Q: The target is 14-3-3 protein epsilon, with this sequence: MTEREDNVYKAKLAEQAERYDEMVEAMKAVAGMDVELTVEERNLLSVAYKNVIGARRASWRIISSIEQKEENKGGEEKLEMIRNYRIAVENELKDICSDILGLLDKHLIPTASSGE

The starting binder is a nanobody, numbered sequentially rather than by an antibody scheme: QVQLVESGGGLVQPGGSLRLSCAASGFDSPDYELAIMGWFRQAPGQGLEAVAAILVDVGVPYYADSVKGRFTISRDNSKNTLYLQMNSLRAEDTAVYYCAAVLMSTDPDPTMRYYWGQGTLVTVSS

A model of the two together, with the target as the first chain:
């Protein structure tokens, strides 16, 4: 089994175990190789990133709702902690965004209409 | 069908400013949601470089280190228009700038789709 095949299998295991951060790491290793991704590999990569970005978006919405409620109560001390936590989640989203953009310029450039 | 049309490129002196626009349409499919919009650039003889992007529903911007503090990305949700304000331009900013969109499927078998505009040329030269 090649390193590429090992990472694809790791990504499939991580998906079944709902460990999507590990799924991303496995598929990033595959995407870092010098060859074009197969349809299966592109799908696994998409699943991985959709799940990690989706989880952080959900967290962001929850924290934003908590922030709004606390603003209505005027709880200034708690607001600092809530805002710092929202910013931390936003920073995780920025990192995920950076990863996706890096994949676009490496593997997905060629056609002006759509990328698979 | 998704279409991205860039405008606002041109010739500008070092230290100058330009504002790029990307008019986007065709995102009404229930099978896909728009997740990311961004700007890439390609200098002559170079590969594509990610410049800036925004997560659509959260509004969080990302910037490459080379443009941080000089460029500002923004989006007008009501017009489906993405902007890139470029200040303090340098000769190394000369490139064709492309608008890009990343859509994610809404079904259980998720895929990502990527769309690109035709590009707008920015030349920074004396």
């Amino acid at each position: 089994m090649t390193e590429r095949e090992d990472n694809v299998y790791k990504a499939k295991l991580a998906e079944q175990a709902e460990r999507y951060d590990e799924m991303v790491e496995a598929m990033k290793a595959v995407a870092g190789m010098d060859v074009e991704l197969t349809v299966e590999e592109r799908n696994l990569l998409s699943v991985a990133y959709k799940n990690v970005i989706g989880a952080r978006r959900a967290s962001w919405r929850i924290i934003s709702s908590i922030e709004q409620k606390e603003e209505n109560k005027g709880g200034e001390e708690k607001l600092e902690m809530i805002r710092n936590y929202r910013i931390a989640v936003e920073n995780e989203l920025k990192d995920i965004c950076s990863d996706i953009l890096g994949l676009l310029d490496k593997h997905l450039i060629p056609t002006a209409s759509s990328g698979e | 069908q998704v279409q991205l049309v860039e405008s606002g490129g041109g010739l500008v002196q070092p230290g100058g400013s330009l504002r790029l626009s990307c008019a986007a349409s065709g995102f009404d499919s229930p099978d896909y949601e728009l997740a990311i919009m961004g700007w890439f650039r390609q200098a002559p003889g170079q590969g594509l470089e990610a410049v800036a992007a925004i997560l659509v529903d959260v509004g969080v911007p990302y910037y490459a280190d080379s443009v941080k503090g000089r460029f500002t990305i923004s989006r007008d949700n009501s017009k489906n228009t993405l902007y890139l304000q470029m200040n303090s331009l340098r000769a190394e900013d000369t490139a064709v700038y492309y608008c890009a969109a990343v859509l994610m499927s809404t079904d259980p078998d998720p895929t990502m789709r990527y769309y690109w505009g035709q590009g707008t040329l920015v030349t920074v030269s004396s």

All structures and binding outcomes here are computed predictions, with no measurements behind them.

Is binding preserved, improved or reduced after the binder changes V60I and Y114F?

A: Predicted binding is roughly preserved, so the starting design remains the current lead. In CDR2, isoleucine keeps valine's contacts with target E90 and K94 and also reaches W60 and L93. In CDR3, phenylalanine still rests on target L104 but loses L108 and a backbone hydrogen bond to G115. Gain and loss may cancel.

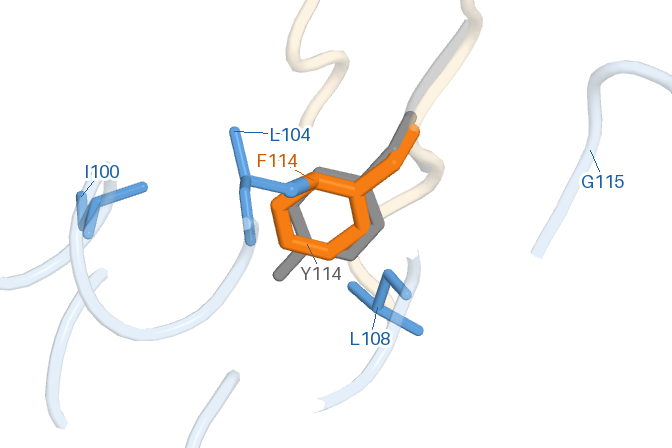
Y114F beside target L104, L108 and G115, with the old side chain gray, the new one orange and target residues blue. In every panel, a dashed line is a polar contact in that particular model; some don't hold up in repeat predictions, and the text doesn't count them.

Q: Are D107R and T111G bad news for binding?

A: No, they are predicted to be good news, and this variant becomes the current lead. Both sit in CDR3. Arginine keeps aspartate's backbone hydrogen bond to target K50. Threonine grazed target N43 and S46, while glycine grazes S46, V47 and K50. These contacts don't explain the gain, though glycine may let the loop bend more comfortably.

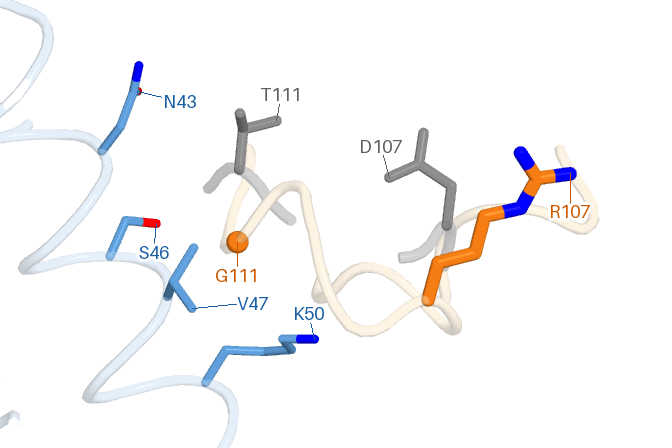
T111G and D107R near target N43, S46, V47 and K50.

Q: Consider G111A with M112R. Do they raise, lower or preserve binding?

A: They lower predicted binding sharply. Alanine loses glycine's light contacts. Binder M112 lay against target S46, K50 and I100, whereas arginine touches and hydrogen-bonds to S46 alone. Putting a charge where methionine reached a hydrophobic residue may be costly, as may stiffening the loop.

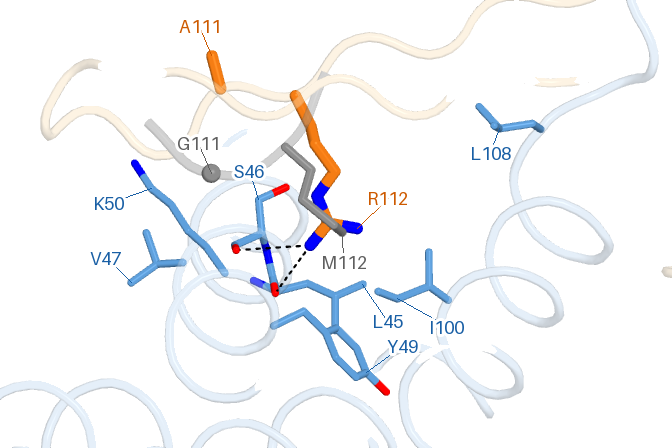
M112R and G111A with target S46, V47, K50 and I100.

Q: Should I prioritize M112I with Y114F when choosing binders to make?

A: No, predicted binding falls. Phenylalanine retains tyrosine's contacts with target L104 and L108. Isoleucine, shorter than methionine and branched, loses target K50, I100 and the backbone hydrogen bond to S46. That makes binder position 112 the likelier cause, though it isn't isolated.

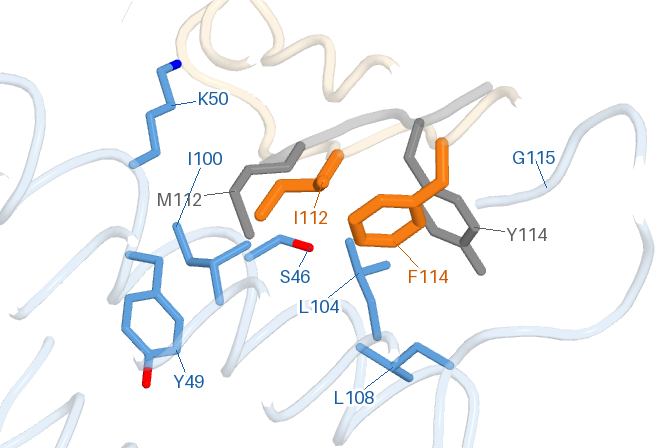
Y114F and M112I among target S46, K50, I100, L104 and L108.

Q: Is the variant with V58L and S105T better, worse or the same as the current lead?

A: Worse, in the prediction. In CDR2, leucine stays on target W60 but trades L93 for R57, and nearby binder V60 loses target E90. In CDR3, threonine gains packing and a backbone hydrogen bond with target K50, which serine only brushed. The contacts don't reveal which change hurts.

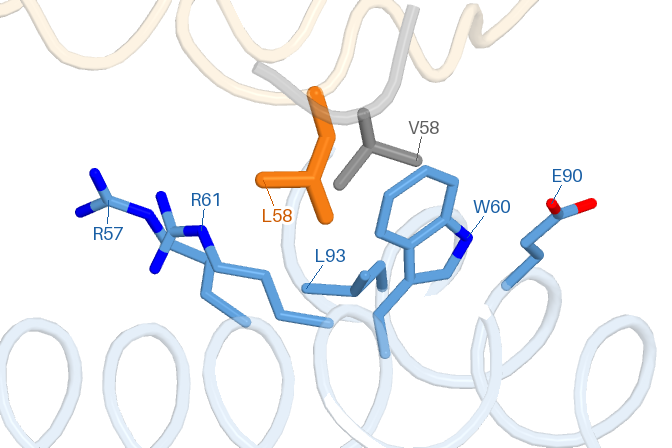
V58L beside target R57, W60, E90 and L93.

Q: Is binding preserved, improved or reduced following V60I and G111S?

A: Modelled binding is reduced. Isoleucine again adds target W60 and L93, although binder V58 loses L93. Serine skims only target S46, giving up V47 and K50. Since V60I was tolerated in an earlier pair, suspicion falls on replacing the glycine.

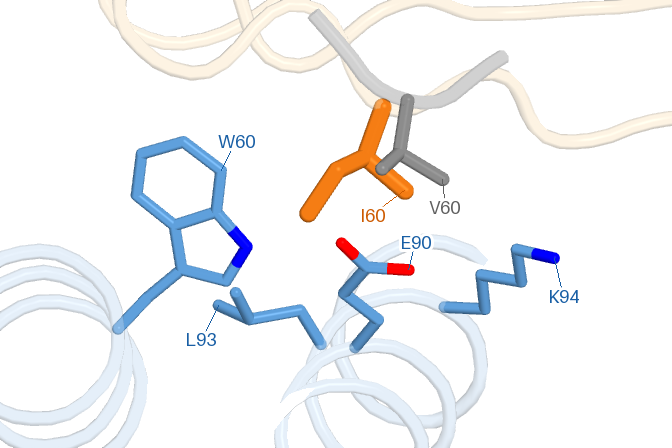
V60I with target W60, E90, L93 and K94.

Q: Is the combination of L55F, V60I, S105F and R107N bad news?

A: No, it is good news for predicted binding, and all four changes enter the current lead. In CDR2, F55 keeps leucine's contacts with target I53 and L93 and adds C97, while I60 adds target W60. In CDR3, F105 and N107 lose touch with target K50 and make no stable contact. Fuller packing of the hydrophobic surface between the target's helices plausibly drives the gain, but no single change can take the credit.

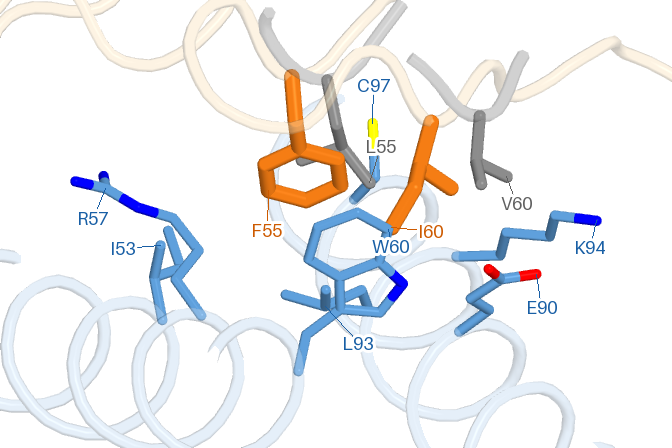
V60I and L55F among target I53, W60, L93 and C97.

Q: Consider E33D with F105D. Does binding rise, fall or hold?

A: It is predicted to fall. In CDR1, aspartate keeps glutamate's salt bridge to target R57. D105 gains a backbone hydrogen bond to target K50, where phenylalanine had no lasting contact. The contacts leave this decline unexplained.

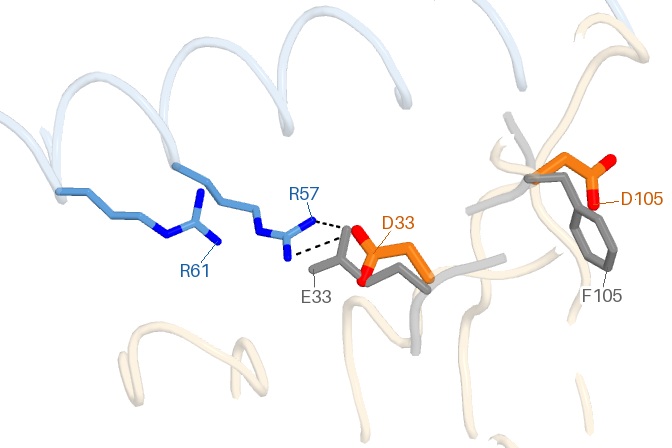
E33D and F105D, with target R57 and R61 drawn.

Q: Should I prioritize V58W with Y114T?

A: No, computed binding drops steeply. Tryptophan keeps valine's contact with target W60 and adds L93, but binder I60 loses its own contact with target W60, which suggests crowding. Threonine stays on target L104 and gains backbone hydrogen bonds to the target's P110 and A112. Those may be poor compensation for removing an aromatic ring from a leucine-rich surface.

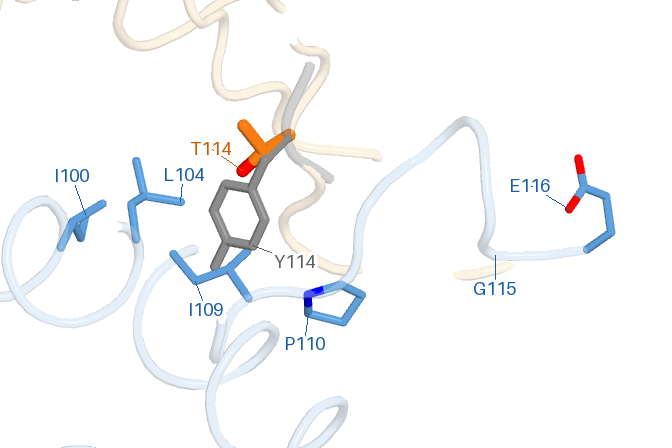
Y114T near target L104, I109 and P110.

Q: Is the variant with E33Q and P110L better, worse or the same?

A: About the same by prediction, so neither change is kept. Glutamine replaces the salt bridge to target R57 with a hydrogen bond, suggesting that the charge is dispensable. In CDR3, proline had no steady contact, while leucine makes a backbone hydrogen bond to target K50, as binder F105 and N107 now do. The extra bonds bring no evident net benefit.

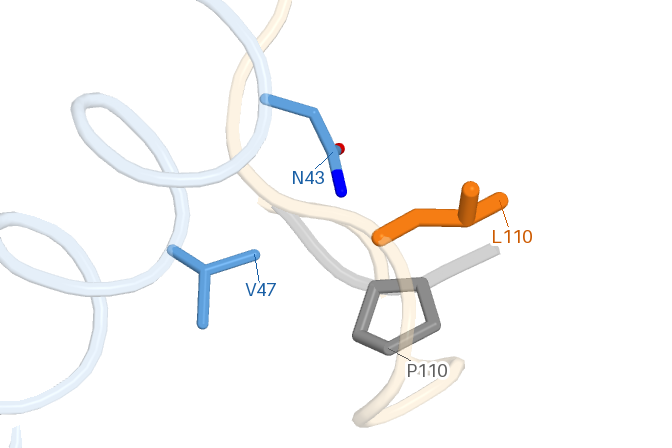
P110L beside target N43 and V47.

Q: Do F55H and D57T leave binding preserved, improved or reduced?

A: Greatly reduced, as modelled. The more polar histidine leaves target I53, L93 and C97 and leans on R57. Threonine hydrogen-bonds to target R57 but cannot replace aspartate's salt bridge to R61. CDR2 thus loses both hydrophobic packing and a charge pair, and either could matter.

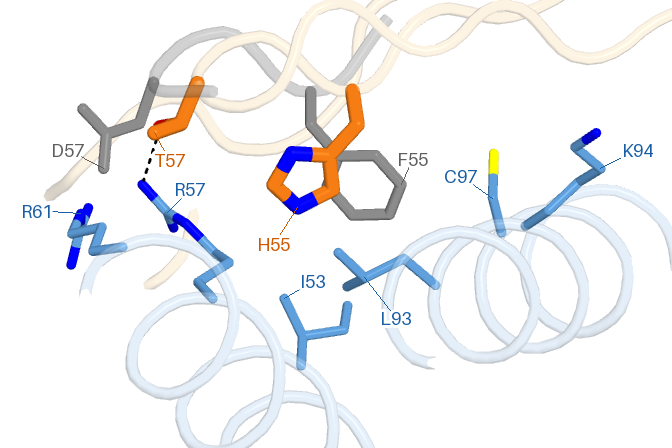
F55H and D57T with target I53, R57, R61, L93 and C97.

Q: Are I36F and F105W bad news for binding?

A: Yes, predicted binding weakens. In CDR1, isoleucine touched target I100, and phenylalanine adds C97 and L101. W105 merely brushes target S46, where F105 had no firm contact. The larger rings may fit awkwardly, but the contacts show no clear cause.

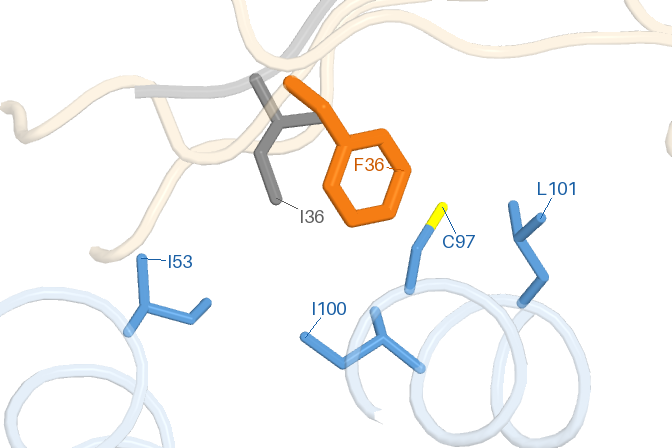
I36F against target C97, I100 and L101.

Q: Consider Y62E with F105D. Do they raise, lower or preserve binding?

A: They lower expected binding by a wide margin. The CDR2 tyrosine covered target C97, S98 and L101, while glutamate offers only a hydrogen bond to S98. D105 again makes a backbone hydrogen bond to target K50. The earlier pair containing F105D suffered less, which points toward a penalty for swapping a ring for a charge on this largely nonpolar patch.

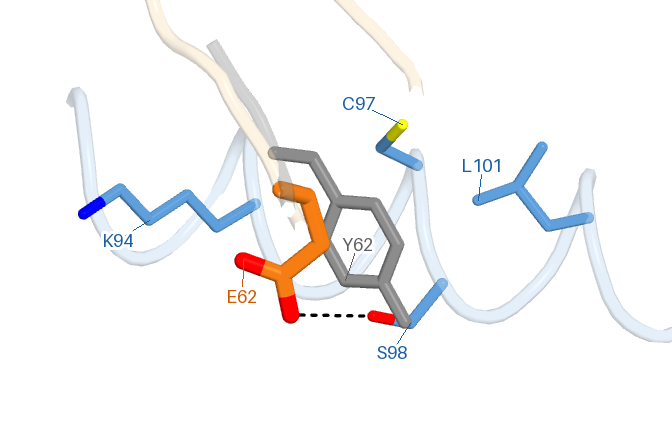
Y62E beside target C97, S98 and L101.

Q: Should I prioritize L34N with V58L?

A: Yes, predicted binding rises, and this becomes the current lead. In CDR1, L34 had no stable contact, but asparagine hydrogen-bonds to target R57 through both backbone and side chain, while binder E33 loses its salt bridge there. L58 extends valine's packing from target W60 to R57 and R61. V58L was earlier part of a losing pair, so the gain may come from N34 or depend on leucine's new surroundings.

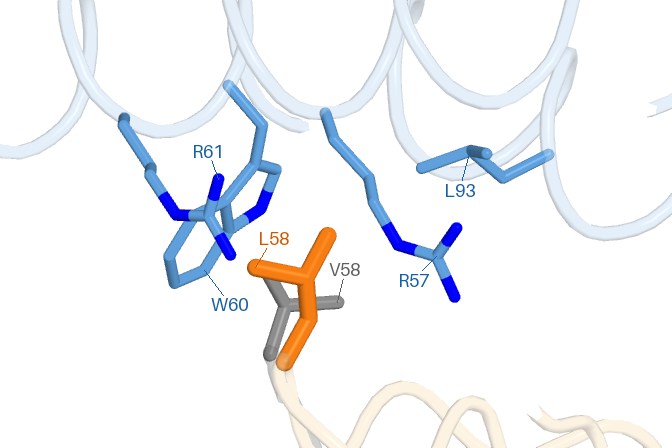
V58L with target R57, W60 and R61.

Q: Is the variant with V102W and M104W better, worse or the same as the current lead?

A: It is computed to be worse. In CDR3, W102 adds target I100 to valine's contact with L104. Methionine lay on target Y49, I53 and I100, while W104 keeps I53, gains K50 and hydrogen-bonds to S46. Binder F105, T106 and P110 all lose contacts, suggesting that the two bulky rings displace the loop.

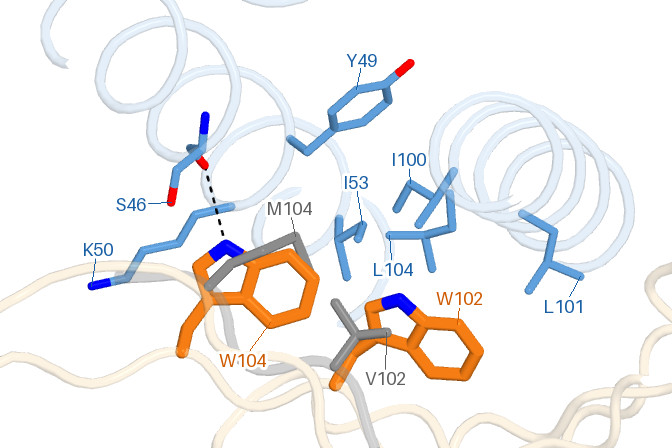
M104W and V102W among target S46, Y49, I53, I100 and L104.

Q: Is binding preserved, improved or reduced following F55L and F105G?

A: Predicted binding is much reduced. Leucine holds target L93 but loses I53 and C97, consistent with this patch favoring a large nonpolar ring. Glycine only skims target S46 and K50, and the backbone hydrogen bonds from binder positions 105 and 111 to S46 disappear. Both changes may contribute.

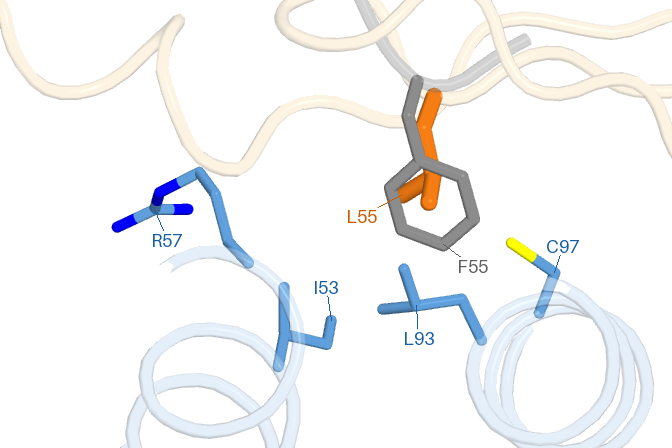
F55L near target I53, L93 and C97.

Q: Which design is best overall?

A: The current lead, predicted to bind far better than the start, with a confidently modelled interface. It carries L34N, L55F, V58L, V60I, S105F, D107N and T111G: QVQLVESGGGLVQPGGSLRLSCAASGFDSPDYENAIMGWFRQAPGQGLEAVAAIFVDLGIPYYADSVKGRFTISRDNSKNTLYLQMNSLRAEDTAVYYCAAVLMFTNPDPGMRYYWGQGTLVTVSS

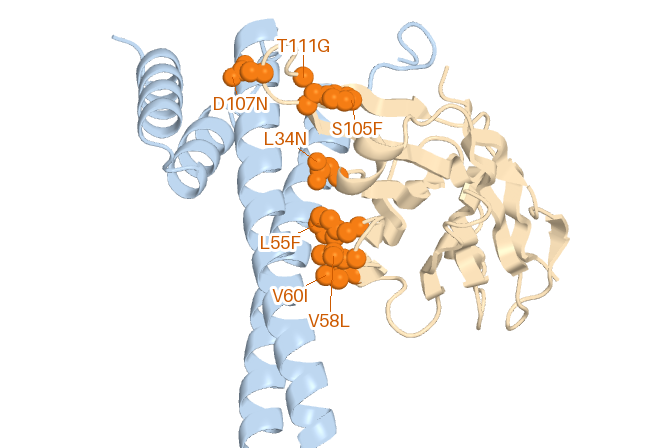
The final complex, with the target pale blue, the binder pale orange and side chains that differ from the start as orange spheres.

Q: What does this target want from a binder?

A: The predictions favor hydrophobic coverage of its helices, though changes came in groups, so individual preferences are inferences. In CDR2, that means aromatic F55 on target I53, L93 and C97, aromatic Y62 on target C97, S98 and L101, and medium aliphatic L58 and I60 around target W60. The binder's framework residues F40, A50 and A53 cover target L101, and its Y114 ring covers target L104 and L108.

The target's R57 and R61 appear to want polar partners, with binder N34 supplying hydrogen bonds to R57 and binder D57 a negative charge for both. In CDR3, the predictions favor flexible methionines at 104 and 112, glycine at 111 and phenylalanine at 105, although contacts don't explain that ring's role.

They disfavor variants with polar or charged replacements at binder positions 55, 62 or 112, loss of the acid at 57, or big rings at 36, 58, 102 or 104. Extra contacts alone, especially backbone hydrogen bonds to target K50, are no dependable sign of better predicted binding.